# Designing a Minibinder for a DinB Superfamily Protein: A Walk Through the Changes

Our target is a DinB superfamily protein from Anoxybacillus, and the sequence shown may be one domain of it. The binder is a minibinder of 82 residues. Everything here, structures and binding outcomes alike, comes from computation; nothing has been measured.

Target sequence: MGLERSLPLFLHISLHRMCDHYLPKLLAAIQCLDENEIWCCETEESHSIGGIILHICEHIHRNALQLSKPTVQFSNGIEEYFPNGHWTSGELCEYVQEIFNEWRAEVEKRLEWDQGVDMHRMYHVVEHTSYHLGQIIDRTKRLKRISFQFCQKGLNEKGLREMIEAKCTK

Starting design: DDDDDDLSESGLSFAILLYYDFEASSGGGLSDDQAQAFLNLFRNRVRKAERAIKKTDNPKRVKRLRRIIRRAKARILFIQAR

Predicted complex (target, then binder):
Amino acid sequence: MGLERSLPLFLHISLHRMCDHYLPKLLAAIQCLDENEIWCCETEESHSIGGIILHICEHIHRNALQLSKPTVQFSNGIEEYFPNGHWTSGELCEYVQEIFNEWRAEVEKRLEWDQGVDMHRMYHVVEHTSYHLGQIIDRTKRLKRISFQFCQKGLNEKGLREMIEAKCTK
Amino acid sequence: DDDDDDLSESGLSFAILLYYDFEASSGGGLSDDQAQAFLNLFRNRVRKAERAIKKTDNPKRVKRLRRIIRRAKARILFIQAR
């Protein structure tokens, strides 16, 4: 398989993991939490769940900007960005959805125009989102004493692969 | 149709790109004066959008204005956390 065939596959994998795999799970976790649980810090030096979510969103937002304007540059400091806020779970869900939708639109443009991307940057944002999602899910499960039925009621690896391959075998 | 850039999503996107351009051009990040100027810019966009929400019954316009408020508030948090 040549690099030209690999790029559309990479973009589809990235798109569906972010938007069909990670995003629904992130939203489900937020919807389980009230405002105090979202913004509570266990210590003055720990990050709130809300801070982690805004940290994820900032990384996604930057990648979307880089896709649309490849010359954009960013200063250091995003690794330290875990803010506190006072948003309700509904407001936070809407913001998360908006940021993922902006990113999705830019990736879909790259697929539509058959344009290249910086694969290192995109791979990093996909990996980074998954890493922090794991943190959020684990904390939410402990706070609420619940389990999530992601594999039984959501997209699993087999379903994800089938969805991606159907779009790529045109 | 919006006549005021402070009430449009494209105007907000331009302001966000401007912020990043200034931040990247400053070797040690924004100065306190620059940060305050951007805080004032994004706070003004929030205030204008909140006033505009009170003056309209159009659900689509309210939803759009709420998006502008959320995005501007996220920028305020980002600047405050520097």
């Amino acid at each position: 398989m040549g690099l030209e065939r690999s790029l559309p596959l990479f973009l589809h994998i990235s798109l569906h993991r972010m938007c069909d795999h990670y995003l629904p799970k992130l939203l489900a976790a937020i919807q389980c939490l009230d405002e105090n649980e979202i913004w509570c810090c266990e210590t003055e030096e720990s990050h709130s769940i809300g801070g982690i979510i805004l940290h994820i969103c900032e990384h996604i937002h930057r990648n979307a900007l880089q896709l649309s304007k490849p010359t954009v540059q960013f200063s250091n400091g995003i690794e330290e960005y875990f803010p506190n806020g006072h948003w309700t779970s509904g407001e936070l869900c809407e913001y998360v959805q908006e940021i993922f939708n902006e990113w999705r639109a830019e990736v879909e443009k790259r697929l539509e125009w058959d344009q290249g991307v910086d694969m290192h940057r995109m791979y990093h944002v996909v990996e980074h989102t998954s890493y922090h999602l794991g943190q959020i899910i684990d904390r939410t499960k402990r706070l609420k004493r619940i389990s999530f039925q992601f594999c039984q009621k959501g997209l699993n690896e087999k379903g994800l692969r089938e969805m991606i391959e159907a779009k790529c075998t045109k | 149709d919006d006549d005021d850039d402070d009430l449009s999503e494209s105007g907000l996107s331009f302001a966000i790109l401007l912020y990043y351009d200034f931040e990247a051009s400053s070797g040690g990040g924004l100065s306190d004066d620059q940060a305050q100027a951007f805080l004032n810019l994004f706070r003004n966009r929030v205030r204008k959008a909140e006033r505009a929400i009170k003056k309209t019954d159009n659900p689509k316009r309210v939803k759009r204005l709420r998006r502008i408020i959320r995005r501007a508030k996220a920028r305020i948090l980002f600047i405050q956390a520097r």

Let's look at how the starting design sits. Two binder helices do the work in the model. On helix 1, L17 rests against target L65, Y20 hydrogen-bonds to target E58 and touches H61, L65 and F74, E23 hydrogen-bonds to S75, and A24 lies against Q73.

Helix 3 brings a row of arginines to an acidic stretch of the target. R67 touches E98, R70 forms a salt bridge with E98, R71 pairs with E102, and R75 pairs with E58. Further along, A74 sits against W87 and Y95, L77 against W87, and A81 against Y81. F78 touches E58 and Y81, and its backbone also hydrogen-bonds to Y81. Helix 2 stays away from the target.

Each mutant below is built on the current lead, meaning the best design so far, and is compared with it.

## 1. I53V

The first change is I53V, on helix 2. If the binder is given this change, it will likely bind the target no differently, so the starting design remains the current lead.

Neither I53 nor V53 has a steady contact with the target. The swap trims one greasy side chain into a slightly smaller one, away from the interface, so a neutral prediction is easy to accept.

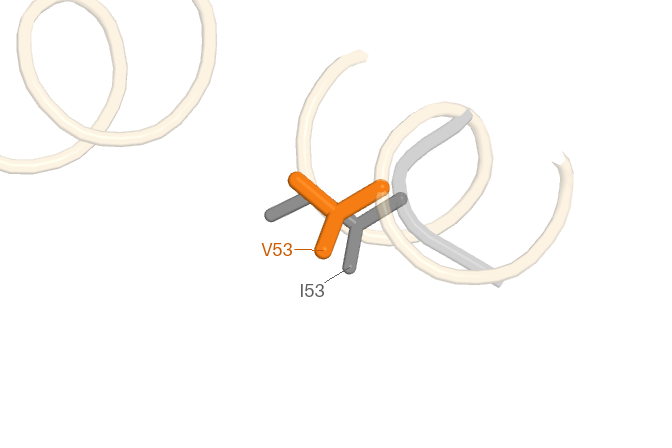
Close-up of I53V, with the old side chain in gray and the new one in orange; target residues would be blue, but none is close enough to be drawn. The close-ups each come from a single predicted structure, whose polar contacts are dashed; only those that persist from model to model count as bonds in the text.

## 2. L17F/R67E

Now two changes together: L17F on helix 1 and R67E on helix 3. Against the target, this mutant is predicted to perform far worse than the current lead, which stays as it was.

L17 was resting on target L65; F17 turns up against K69 and V72 instead. R67 was lying against target E98, and E67 still does, but now two negative charges face each other. That repulsion probably hurts, though the pair was tried together and we can't divide the blame. A new contact between binder I16 and target H61 doesn't rescue the mutant.

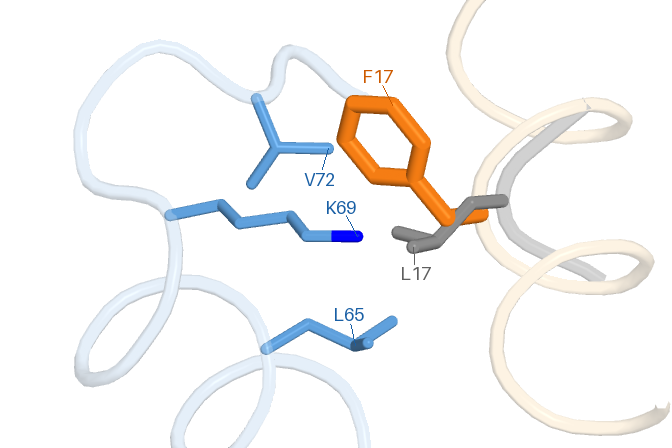
Close-up of L17F, with target residues L65, K69 and V72.

## 3. K73Q

Next is K73Q, on helix 3. Probably, this change leaves the binder holding the target just as tightly, and the lead does not move.

K73 hardly reaches target W87. Q73 does more: it lies against W87 and hydrogen-bonds to it, and binder R70 now touches W87 too. But R70 gives up its salt bridge with E98, and A74 loses its contact with W87. The likely reading is that gains and losses roughly cancel. A new hydrogen bond is only worth what it costs next door.

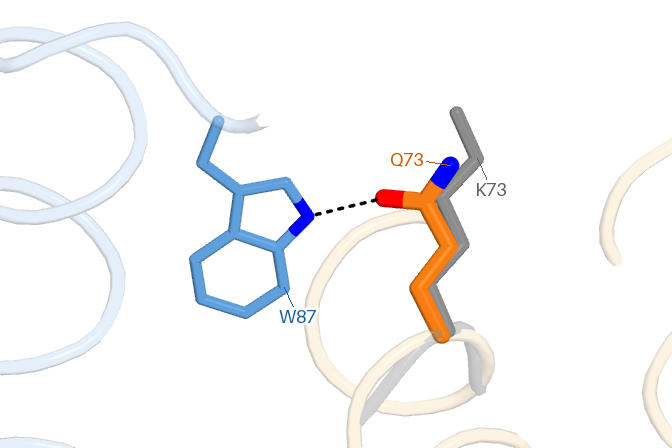
Close-up of K73Q, with target residue W87.

## 4. L17N/A24I

Back to helix 1, with L17N and A24I made together. Given this pair, the binder will likely bind the target much worse, so the lead is kept.

In the lead, L17 touches target L65 and A24 touches Q73. For the mutant, the model offers no binding pose reliable enough to read, so there are no new contacts to discuss. One plausible factor is that N17 puts a polar side chain where a greasy one met a leucine. A24I adds bulk at the same time, and nothing here separates the two.

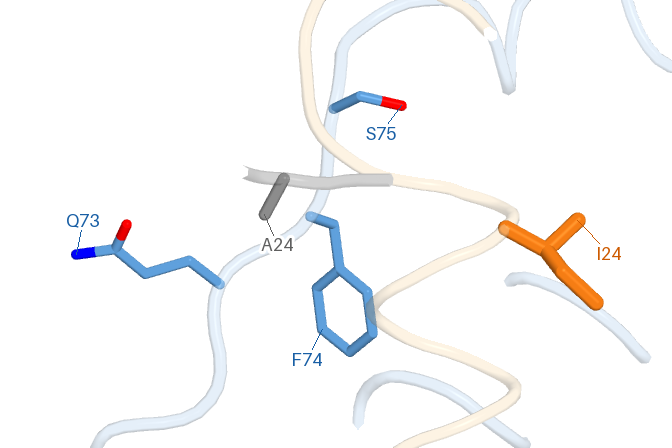
Close-up of A24I, with the mutant laid onto the earlier design's pose and target residues Q73, F74 and S75.

## 5. E23Y

Here is a single change on helix 1, E23Y. In the model, this mutant performs worse than the current lead, and it is set aside.

E23 hydrogen-bonds to target S75. Y23 still touches S75 and adds F74, an aromatic neighbor, but the hydrogen bond is gone. Over on helix 3, A74 also loses its contact with W87. The inference is that the extra aromatic surface doesn't repay the lost polar contact.

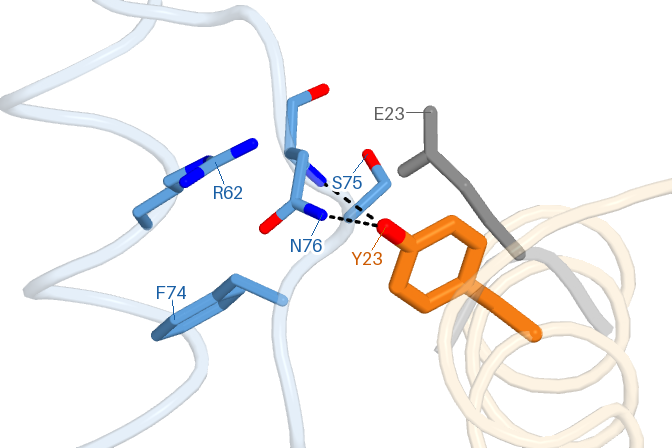
Close-up of E23Y, with target residues R62, F74, S75 and N76.

## 6. A81G

Near the end of helix 3 we try A81G. Probably, this change leaves the binder holding the target less tightly, so A81 stays.

A81 sits against target Y81. Glycine has no side chain to offer, and G81 makes no steady contact at all. Losing that small greasy touch is a likely reason for the drop, and glycine also tends to loosen a helix.

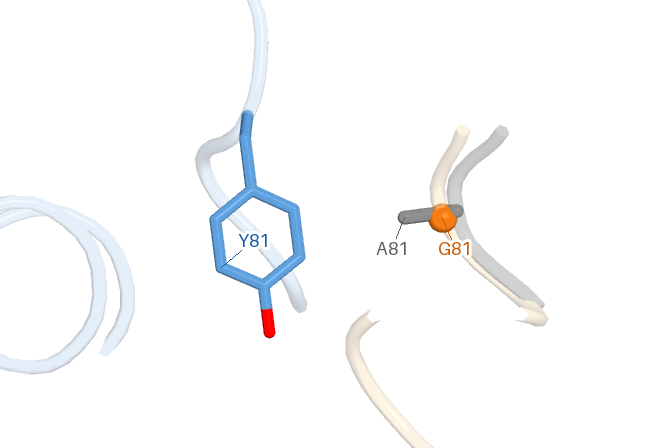
Close-up of A81G, with target residue Y81.

## 7. R75Y

R75Y comes next, in the middle of helix 3. If the binder is given this change, it will likely bind the target far worse. The lead is unchanged.

R75 forms a salt bridge with target E58. Y75 hydrogen-bonds to H61 instead, and binder L77 picks up a contact with G85. Tyrosine carries no positive charge, so E58 loses its partner here, and that is the likely cost.

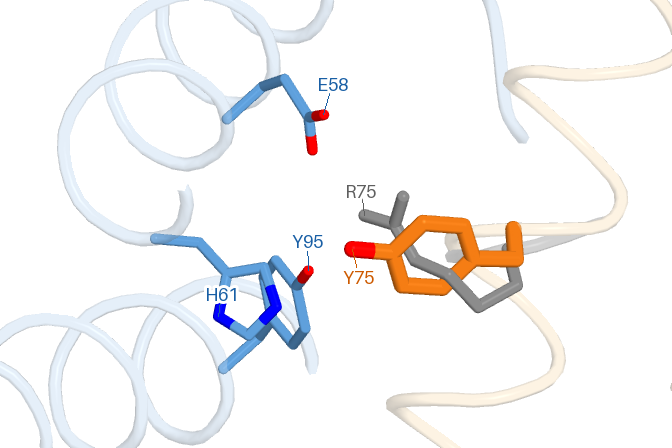
Close-up of R75Y, with target residues E58, H61 and Y95.

## 8. A74L

One position along, the change is A74L. Against the target, this mutant is predicted to perform far worse than the current lead, so alanine remains.

This one should make you pause. A74 touches W87 and Y95; L74 keeps both and adds L54. On contacts alone, it looks like an improvement. The contacts don't explain the fall, but a reasonable guess is that the larger side chain crowds a tight spot.

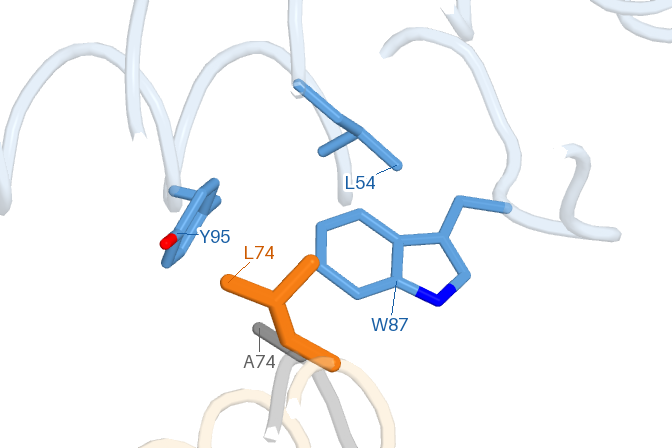
Close-up of A74L, with target residues L54, W87 and Y95.

## 9. R75K

We return to position 75 with R75K. Probably, this change leaves the binder holding the target just as tightly, and the lead carries on with arginine.

K75 forms the same salt bridge with target E58 that R75 does. Set this beside the tyrosine at the same position, and the inference is that positive charge matters more here than the exact side chain.

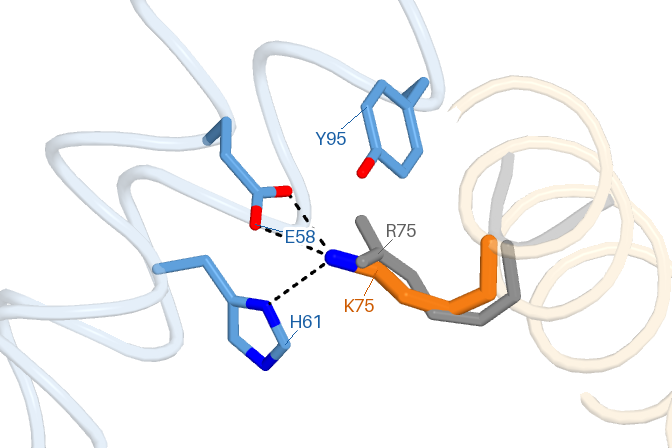
Close-up of R75K, with target residues E58, H61 and Y95.

## 10. R71W

Now R71W, still on helix 3. If the binder is given this change, it will likely bind the target better. It becomes the current lead, and W71 is carried forward.

R71 had one salt bridge, with target E102. W71 gives that up but spreads across H61, Y95, E98, I99 and E102, and hydrogen-bonds to E98. Meanwhile, binder R67 forms a salt bridge with E102, and I16 touches H61. A broad aromatic side chain probably suits this mixed surface better than a single charge pair does.

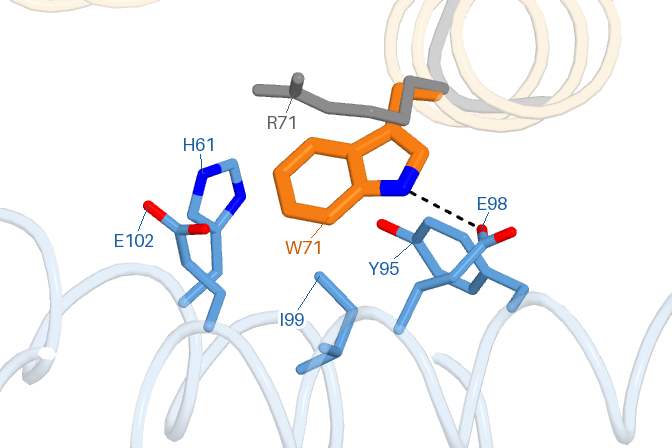
Close-up of R71W, with target residues H61, Y95, E98, I99 and E102.

## 11. A74W/F78I

On the new lead, two changes go in together: A74W and F78I. In the model, this mutant performs far worse than the current lead, which is retained.

W74 touches the same residues as A74, W87 and Y95. F78 had touched E58 and Y81, with its backbone hydrogen-bonded to Y81; I78 has only a faint contact with E58. Other contacts go as well: I16 with H61, W71 with Y95, and A81 with Y81. Extra bulk at 74 may be disturbing the fit, as leucine might have, but the loss of F78 is mixed in.

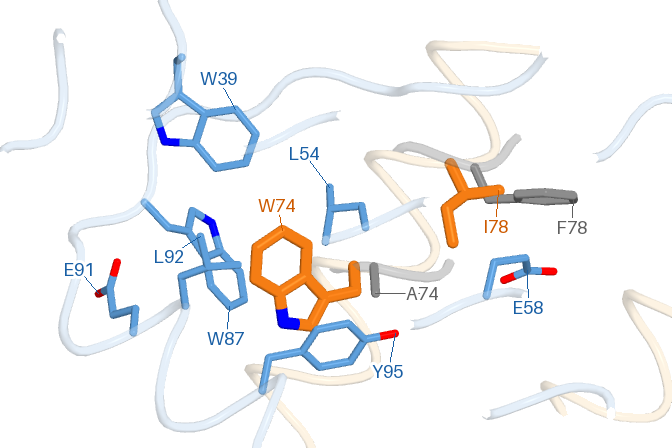
Close-up of A74W/F78I, with target residues W39, L54, E58, W87, E91, L92 and Y95.

## 12. A81K

Position 81 again, this time A81K. Probably, this change leaves the binder holding the target less tightly, so A81 is kept.

K81 still touches target Y81, but binder L77 moves its contact from W87 to P83. A long charged side chain probably fits less comfortably here than a small greasy one. With glycine also falling short, alanine looks like the right size among those tried.

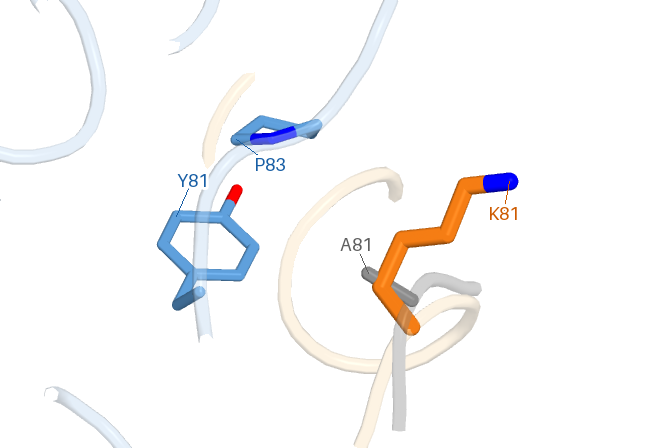
Close-up of A81K, with target residues Y81 and P83.

## 13. R75D/L77I

Two more changes on helix 3, R75D and L77I. Given both, the binder will likely bind the target far worse, and the lead stands.

In the lead, R75 pairs with target E58 and L77 touches W87. The mutant gives no dependable pose, so its contacts can't be read. D75 would place a negative charge where a positive one had met E58, a likely source of trouble. L77I can't be judged separately.

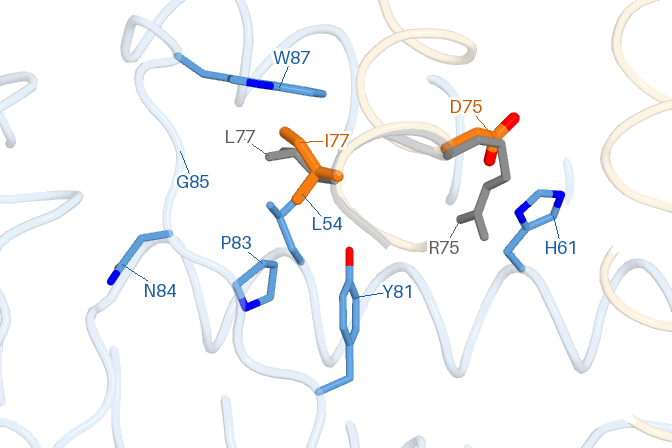
Close-up of R75D/L77I, with the mutant laid onto the earlier design's pose and target residues L54, H61, Y81, P83, N84, G85 and W87.

## 14. R66G

The change here is R66G, on helix 3. Against the target, this mutant is predicted to perform better than the current lead, and it takes over, so G66 joins W71.

Neither R66 nor G66 has a steady contact with the target. The one recorded gain is binder R70 touching E91. That may help, but it is thin evidence for the improvement, particularly as glycine usually weakens a helix. The contacts leave this result largely unexplained.

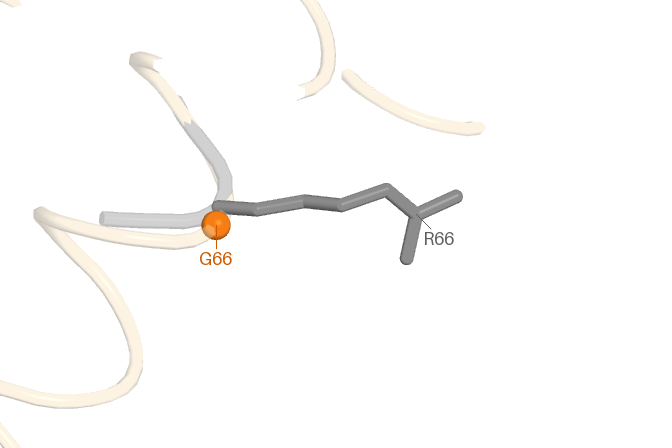
Close-up of R66G, where no target residue is close enough to be drawn.

## 15. S13D/E23D

Two changes on helix 1 now, S13D and E23D. Probably, this pair leaves the binder holding the target more tightly, so both are carried forward in a new lead.

Position 13 has no steady target contact before or after. D23 keeps the hydrogen bond to target S75 that E23 had, with a shorter acidic side chain. Elsewhere, the salt bridge between binder R67 and target E102 disappears. Nothing in these contacts accounts for the gain, and we can't say which change brings it.

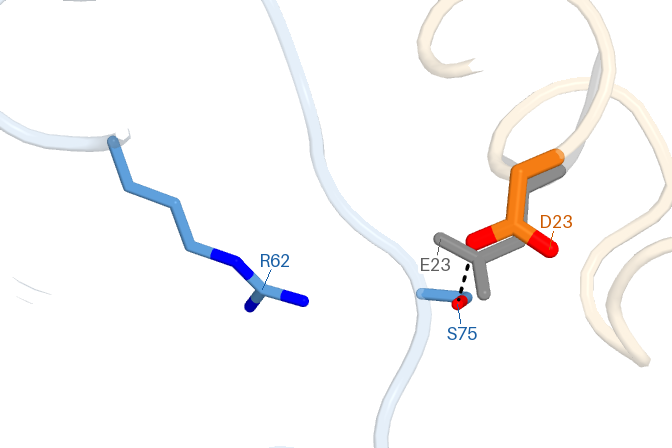
Close-up of E23D, with target residues R62 and S75.

## 16. R67Y

Next, R67Y on helix 3. If the binder is given this change, it will likely bind the target far worse, and R67 is retained.

R67 lies against target E98, and so does Y67. The contact survives, but the positive charge doesn't. Beside so many target glutamates, that loss is a likely reason for the drop.

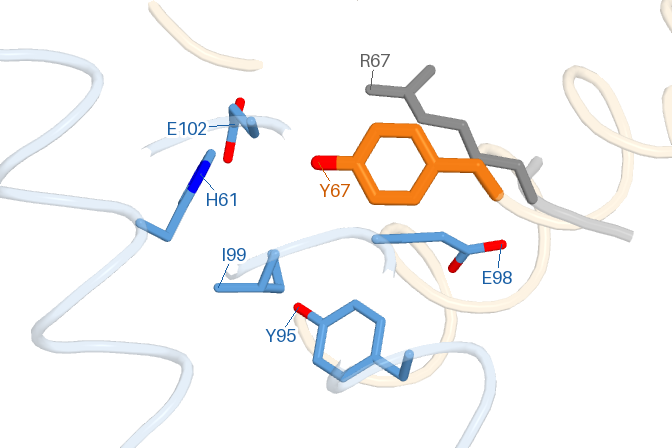
Close-up of R67Y, with target residues H61, Y95, E98, I99 and E102.

## Where the design ends up

That closes the series. The overall best is the lead carrying R71W, R66G, S13D and E23D, predicted to bind far better than the starting design.

Final design: DDDDDDLSESGLDFAILLYYDFDASSGGGLSDDQAQAFLNLFRNRVRKAERAIKKTDNPKRVKRLGRIIRWAKARILFIQAR

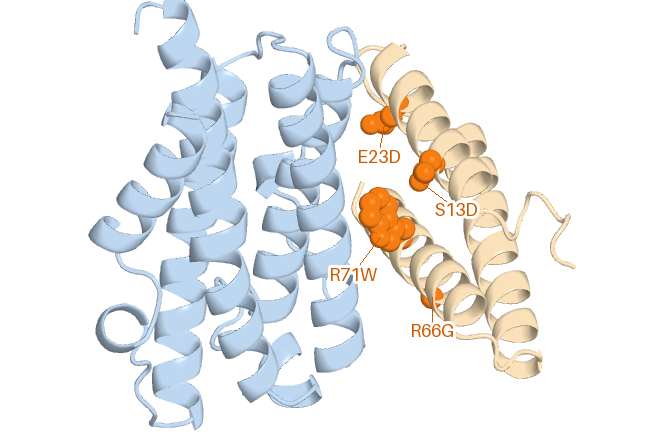
The whole final complex, with the target in pale blue, the binder in pale orange, and the side chains that differ from the start as orange spheres.

## What this target wants from a binder

The predictions favor a helix 3 that brings positive charge to the target's glutamates. Position 75 should be positive: arginine and lysine do equally well beside E58, while tyrosine falls far short, as does aspartate in its pair. Position 67 also favors arginine near E98; tyrosine costs a great deal, and glutamate appears in a poor pair. R70 was never changed, but it meets E98 in the final model.

Position 71 favors a broad aromatic, with tryptophan covering H61, Y95, E98, I99 and E102. Its neighbors need restraint. Keep 74 small, since leucine is much worse alone and tryptophan fails in a pair. Keep alanine at 81, where both glycine and lysine lose ground against Y81. F78 and L77 look worth keeping for their contacts with Y81 and W87, though each was changed only alongside something else.

On helix 1, position 23 favors a short acidic side chain that hydrogen-bonds to S75, rather than tyrosine; aspartate's own share of the gain is unsettled. Leucine at 17 and alanine at 24 are sensible defaults, but their replacements were tested only in combinations. Y20, never varied, links E58, L65 and F74.

Above all, avoid judging a change by its number of contacts. A74L gains one and is predicted far worse; R66G touches nothing itself and is predicted better. Charge, size and the effect on neighboring residues all need a look.